# Shaping a minibinder for TerB

How does a small helical protein grip a surface where greasy and charged side chains lie side by side? This site on the tellurite resistance protein TerB, from Enhygromyxa salina, mixes aromatic and aliphatic residues with arginines and carboxylates. Covering nonpolar surface is generally favorable, while burying a charge without a partner is costly.

Target sequence: MAERDRILASLRVWVATAWADGTIADPERAALRRLIGYAQISEAEKAEAQTWLDSPINLEVGDLHELSLVRRQFIYRVAAALTRVDDNVDSAERALLDKLRAALDVDPGEAAEPDPE

Starting binder: PSPLERIKERLREIGIALAKLFLKEDPGAAPARRRRARRVVRSLEAGGDIDANWRAFMPVFMG

Predicted structure:
């Protein structure tokens, strides 16, 4: 998987995660714009990614599950942190994060750790 | 704290956690990449500029 394709696919996953309940809160939108701006991709690719913020997109993991553990953990942890930016993690966001975690086959980490008592 | 400041703090937390994960999980990475990641951790933990650190960090991790 080419580096630019990997970066673009990761950005798409993060945007899709933010759309989990059909909306993107203003803090999440601002964070995603920053992440897109940081990416080492072309200006045309950045412009494409910015359009994903305008309407809901579906979660597509594709070939990302083939990446190294470090990269898969990176993708998941950024997604989880984005859903917590506004301190309002609803059931739709939690369900989508669980689906993403399973699809990437990563350590559940702090966000998904059970609370036995 | 304003919504913008909360976003900056989340990006700071993410940057620190991922740079530390990279240093733990990829000890064989090129010395320059490891030095950059350590610099990112120190800067972000000290309250350093989010934009500069994330621009420097993205190539280390995603490149």
């Amino acid at each position: 998987m080419a580096e630019r394709d990997r970066i673009l696919a990761s950005l798409r996953v993060w945007v899709a995660t933010a759309w989990a309940d059909g909306t993107i809160a203003d803090p999440e939108r601002a964070a995603l714009r920053r992440l897109i701006g940081y990416a080492q991709i072309s200006e045309a690719e950045k412009a494409e990614a910015q359009t994903w913020l305008d309407s809901p997109i579906n979660l597509e993991v594709g070939d990302l599950h083939e990446l190294s553990l470090v990269r898969r953990q990176f993708i998941y942890r950024v997604a989880a942190a984005l859903t917590r930016v506004d301190d309002n993690v609803d059931s739709a966001e939690r369900a989508l994060l669980d689906k993403l975690r399973a699809a990437l086959d990563v350590d559940p980490g702090e966000a998904a750790e059970p609370d036995p008592e | 704290p304003s919504p913008l400041e909360r976003i900056k703090e989340r990006l700071r937390e993410i940057g620190i956690a991922l740079a530390k994960l990279f240093l733990k999980e990829d000890p064989g990475a090129a010395p320059a990449r490891r030095r950059r990641a350590r610099r990112v951790v120190r800067s972000l933990e000290a309250g350093g500029d989010i934009d500069a650190n994330w621009r420097a960090f993205m190539p280390v991790f995603m490149g």

Every structure and binding change described here is a computational prediction, not an experimental observation. Each step edits the best design so far, which at first is the starting binder.

## Step 1: R10Y

Binder R10, in helix 1, has no assignable contacts because the starting design cannot be placed reliably on the target. What does a tyrosine do here?

Result: Predicted affinity is about the same, and the edit is dropped. The placement remains uncertain.

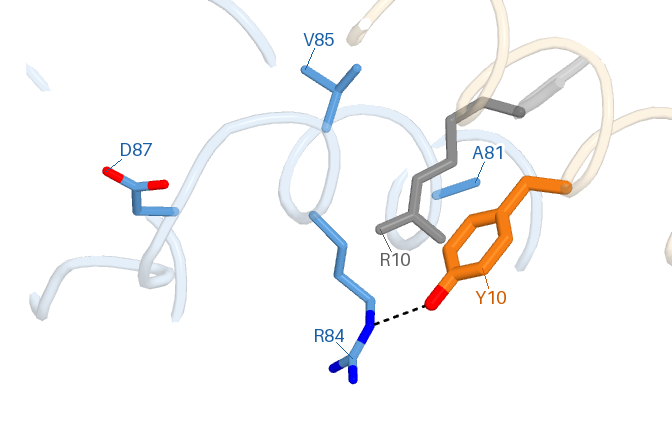
R10Y near target A81, R84 and D87, with the old side chain gray, the new one orange and target residues blue. Dashes in these pictures mark polar contacts in a single prediction; some don't hold up in repeat predictions, and the text doesn't count them.

## Step 2: G63K

The binder ends in loop residue G63, likewise without known partners. Does adding a positive side chain matter?

Result: The edit is predicted to be harmless but no help, and is not kept. There is still no dependable pose to interpret.

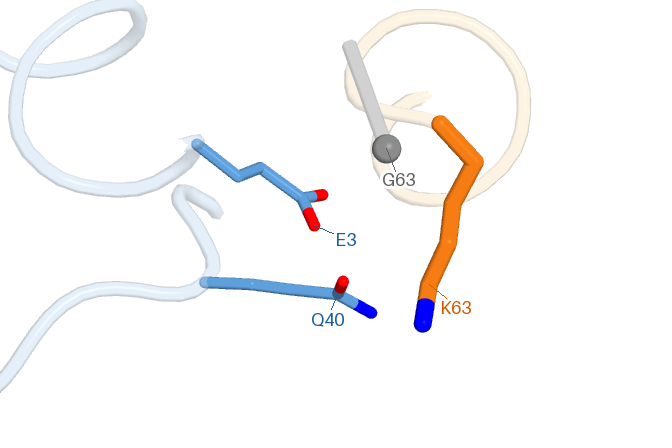
G63K with target E3 and Q40.

## Step 3: F61V and M62W

Binder F61 and M62, in helix 3, have no defined contacts either. What happens when the first shrinks and the second becomes a large aromatic?

Result: The modelled interface improves, and both edits carry forward. The backbone of binder V61 hydrogen-bonds to target R71, while W62 nestles against target I7, L67, R71 and F74. The broad indole plausibly supplies an anchor, though this step cannot separate the two edits.

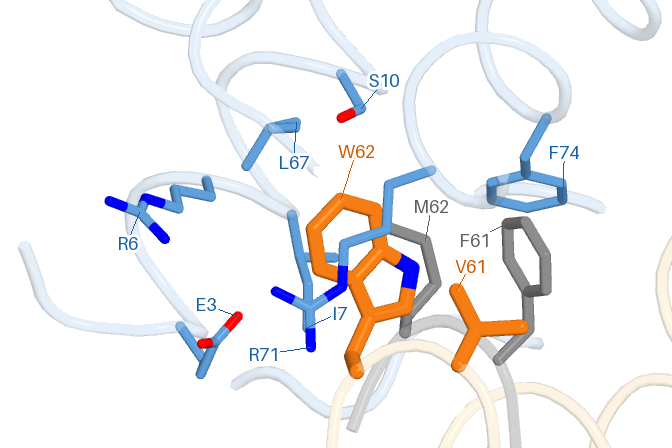
F61V and M62W with target I7, L67, R71 and F74.

## Step 4: A17V and D51A

Binder A17, in helix 1, grazes target R77. In helix 3, D51 forms a salt bridge with target R34 and both touches and hydrogen-bonds to target Y38. How do valine and alanine fare?

Result: Predicted affinity is far lower, and both edits are discarded. The binder no longer has a reliable pose. Losing the aspartate's polar pairing is a likely cause, although the valine may contribute.

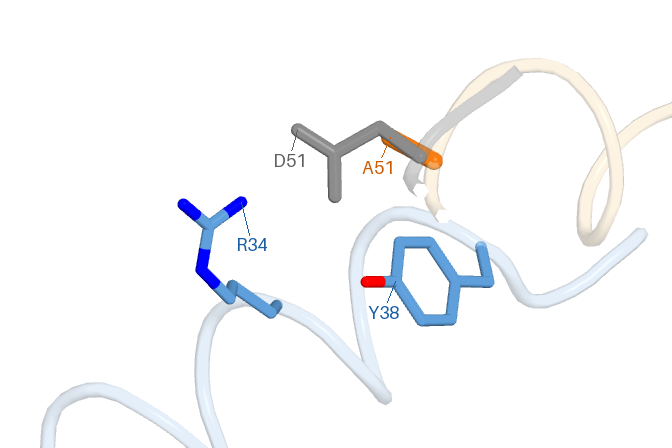
D51A with target R34 and Y38, the variant overlaid on the earlier design's pose.

## Step 5: W54M and W62E

On binder helix 3, W54 lies against target Y38 and F74, and W62 against target I7, L67, R71 and F74. What follows from trading these rings for flexible chains?

Result: The modelled interface deteriorates sharply, so neither edit stays. The placement becomes uncertain, probably because aromatic surface is lost and a charge is brought to a largely nonpolar patch.

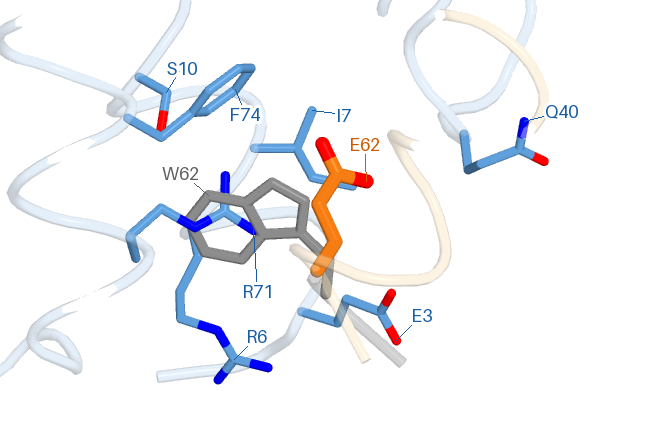
W62E with target R6, I7, R71 and F74.

## Step 6: A17E

Binder A17 only brushes target R77. What does a negative charge do beside that arginine?

Result: Predicted affinity is essentially unchanged, and alanine stays. E17 makes a salt bridge with target R77 and touches target A111, while binder L4 reaches target A30. The new ion pair may only repay the cost of shedding water.

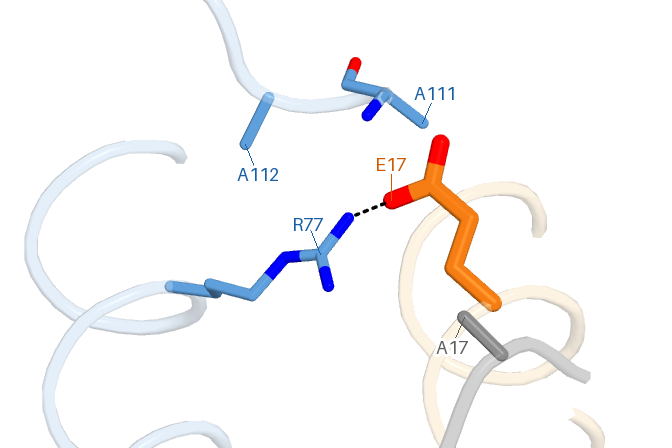
A17E with target R77, A111 and A112.

## Step 7: D26N

Binder D26 sits in a loop, with no consistent target contact. Does replacing its carboxylate with a neutral amide matter?

Result: The edit is expected to enhance affinity greatly, and it is kept. N26 merely skims target V70. Elsewhere, binder L4 meets target A30 and A31, and binder R10 hydrogen-bonds to the backbone of target A81, while binder R6 loses its salt bridge to target D87. Local contacts do not explain the gain; the binder may settle differently as a whole.

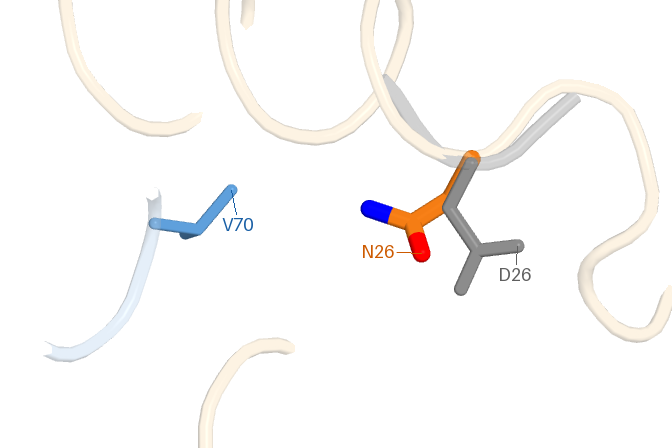
D26N with target V70.

## Step 8: W62F

Binder W62 now rests against target R6, I7, L67 and R71. How does a smaller aromatic compare?

Result: Predicted affinity is much lower, so tryptophan remains. F62 touches target I7, S10, R71 and F74, and its backbone hydrogen-bonds to target R6, but it misses target L67. The binder's L4 and R10 contacts gained in step 7 disappear. The larger ring seems to seat the binder in a way phenylalanine cannot.

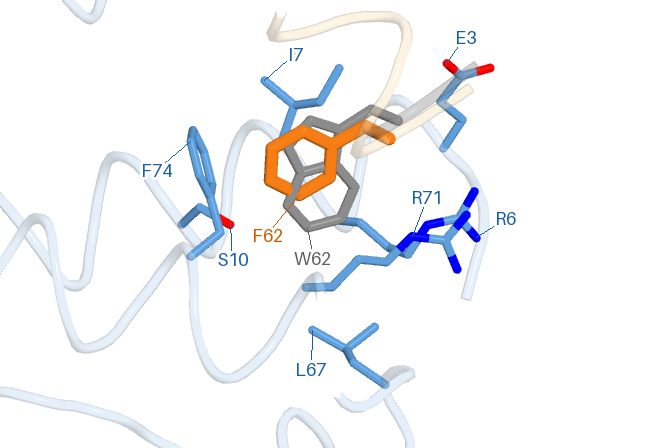
W62F with target R6, I7, S10, L67, R71 and F74.

## Step 9: R10D and M58H

Binder R10 lies against target A81 and R84, hydrogen-bonds to their backbones and pairs with target D87. M58, in binder helix 3, touches target Y38, A39 and F74. What comes of reversing the charge and introducing histidine?

Result: The pair is predicted to be very harmful and is rejected. No trustworthy pose remains. Aspartate cannot donate arginine's hydrogen bonds and may repel target D87, while histidine may suit the aromatic patch less than pliable methionine does.

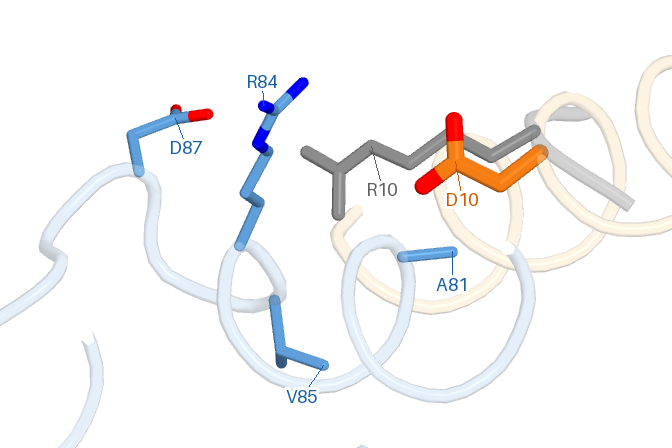
R10D with target A81, R84 and D87, the variant superimposed on the earlier design's pose.

## Step 10: I7M and V61W

Binder I7, in helix 1, contacts target P27, A31 and V85. Binder V61 touches target R71 and F74, with a backbone hydrogen bond to the arginine. How do a longer chain and a bulkier one perform?

Result: The modelled interface deteriorates markedly, and both edits are dropped. M7 retains only target A31. W61 meets target V70 and F74 but loses the hydrogen bond, and binder L4 and R10 also lose contacts. Either replacement could be displacing the helices.

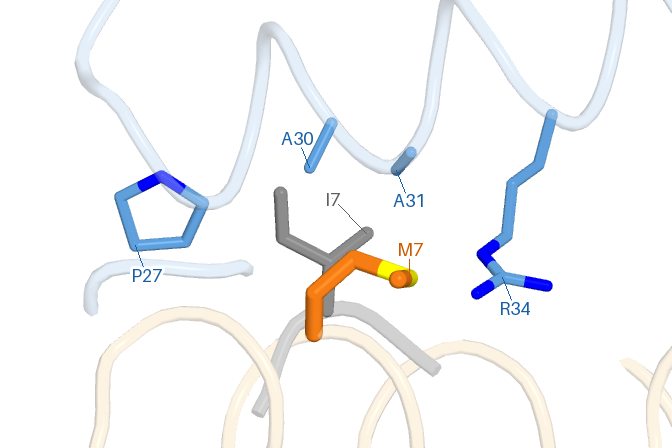
I7M with target P27, A30, A31 and R34, the old binder overlaid on the new pose.

## Step 11: L4E and W62Q

Binder L4, early in helix 1, covers target A30 and A31, while W62 touches target R6, I7, L67 and R71. What if both become polar?

Result: These edits are expected to reduce affinity greatly, and neither is kept. E4 forms a salt bridge with target R34. Q62 touches target I7, A39 and Q40, with hydrogen bonds to target Q40 and R71. However, binder R10 leaves target A81 and binder W54 leaves target V78. The polar links apparently cannot replace the lost packing.

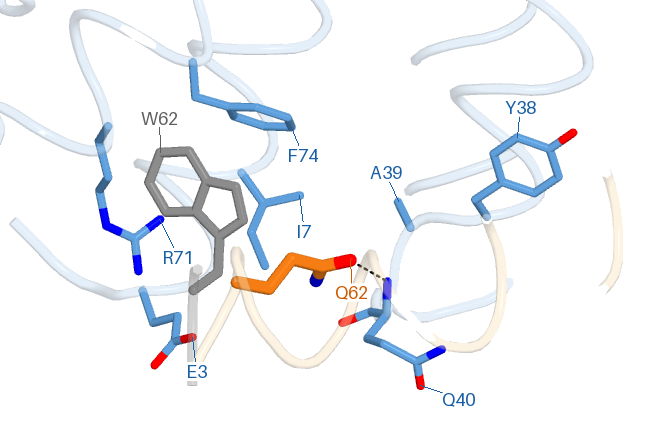
W62Q with target I7, A39, Q40 and R71.

## Step 12: L21A and E25T

Late in binder helix 1, L21 contacts target L69, V70 and Q73, and E25 leans on target V70. What does shortening both do?

Result: Predicted affinity is far lower, so the edits are set aside. A21 has no lasting contact and T25 scarcely reaches target V70. Binder I14 gains target A81, but binder L4 and R10 lose contacts. This end of the helix probably needs more reach.

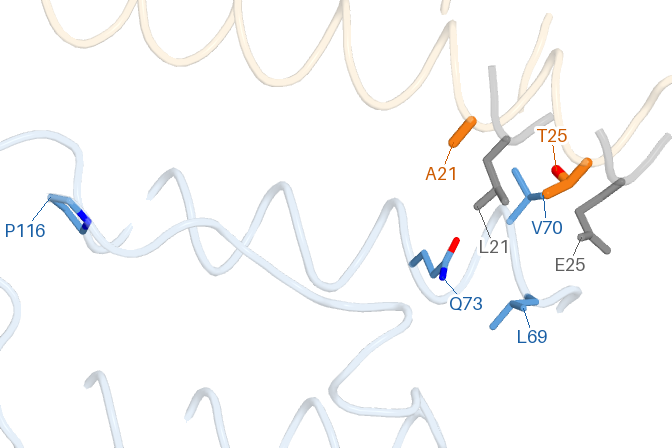
L21A and E25T with target L69, V70 and Q73.

## Step 13: K20Y and E25Y

Binder K20, also in helix 1, has no regular partner, and E25 touches target V70. What is the effect of tyrosine at both positions?

Result: The combination is predicted to be strongly harmful and is not adopted. Y20 meets target P114 and Y25 hydrogen-bonds to target E110. Binder I14 and W62 gain contacts too, but those that L4 and R10 gained in step 7 vanish. The new partners may draw helix 1 out of position.

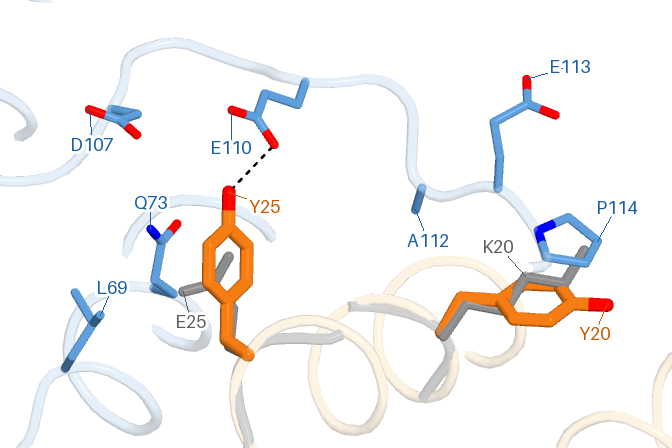
K20Y and E25Y with target E110 and P114, the old binder superimposed on the new pose.

## Step 14: I14V

Binder I14, midway along helix 1, sits against target R77. Does trimming one carbon make a difference?

Result: Predicted affinity is higher, and V14 joins the best design so far. It still touches target R77. Binder I7 gains target E28, binder M58 gains target W14, and the W62 backbone hydrogen-bonds to target R71. Less bulk here may allow a closer fit elsewhere.

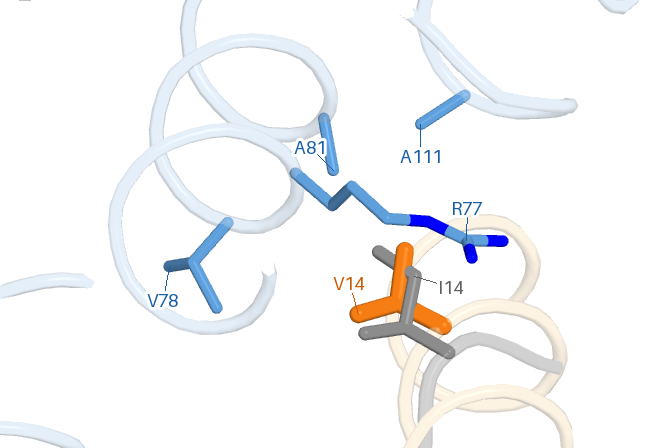
I14V with target R77, V78 and A81.

## Step 15: L18T and F57L

Binder L18, in helix 1, contacts target Q73, F74 and R77. F57, in binder helix 3, also meets target F74. How do smaller residues fare around that ring?

Result: Together they are predicted to be helpful, and both carry forward. T18 keeps contact with target F74, which L57 only grazes. Binder A17 gains target R77 and binder M58 trades target W14 for Q40, while binder F22 and P59 lose contacts. Relief of crowding is plausible, but the contacts give no clear explanation.

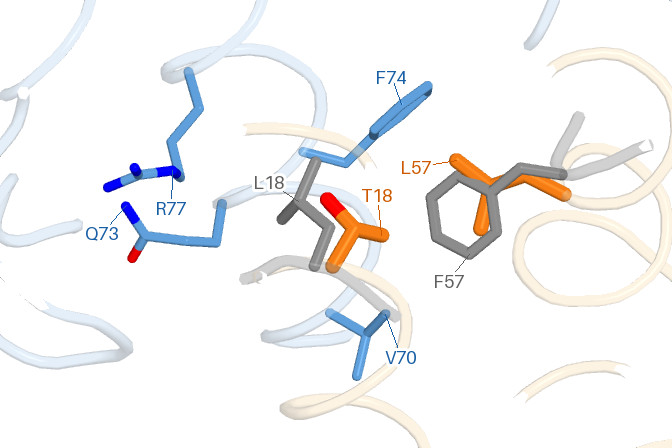
L18T and F57L with target Q73, F74 and R77.

## Step 16: I7W and P59Q

Binder I7 now touches target P27 and E28, and P59, in helix 3, lightly brushes target Q40. What do tryptophan and glutamine bring?

Result: The modelled interface deteriorates, and the edits are left behind. W7 spreads over target A31, R34, L35, A81 and V85, while Q59 stays at the fringe of target Q40. Binder F22 and V61 gain contacts, but binder A17 loses target R77. Broader contact need not mean a better fit, and replacing proline may also alter the helix.

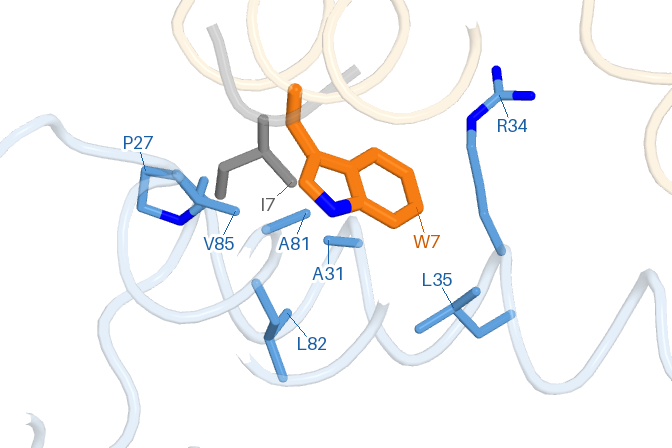
I7W with target A31, R34, L35, A81 and V85.

## What this target asks of a binder

The best design overall comes from step 15 and carries I14V, L18T, D26N, F57L, F61V and M62W. Its predicted affinity is far higher than the starting binder's, and its interface is modelled with confidence.

Final binder: PSPLERIKERLREVGIATAKLFLKENPGAAPARRRRARRVVRSLEAGGDIDANWRALMPVVWG

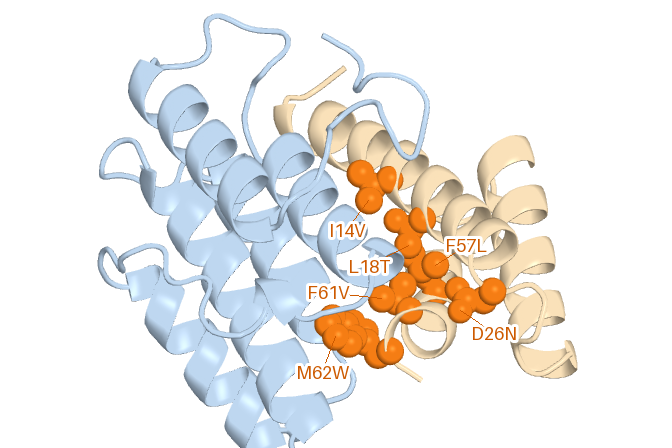
The final complex, with the target pale blue, the binder pale orange and side chains that differ from the start as orange spheres.

On binder helix 3, the predictions favor tryptophan at 62, against target R6, I7, L67 and R71, where even phenylalanine falls well short. They also favor hydrophobic W54 and M58 over target Y38 and F74, a carboxylate at 51 for target R34 and Y38, and a compact valine at 61, although that evidence comes from paired edits.

Along binder helix 1, paired edits likewise point to aliphatic residues at 4, 7 and 21, and to arginine at 10 for hydrogen bonds to the target backbone. Single edits support valine at 14 and neutral asparagine at loop position 26, while the smaller T18 and L57 are favored together.

The predictions argue against making the hydrophobic anchors polar, adding bulk at binder positions 7, 25 or 61, and accepting a new salt bridge or hydrogen bond at the expense of packing elsewhere.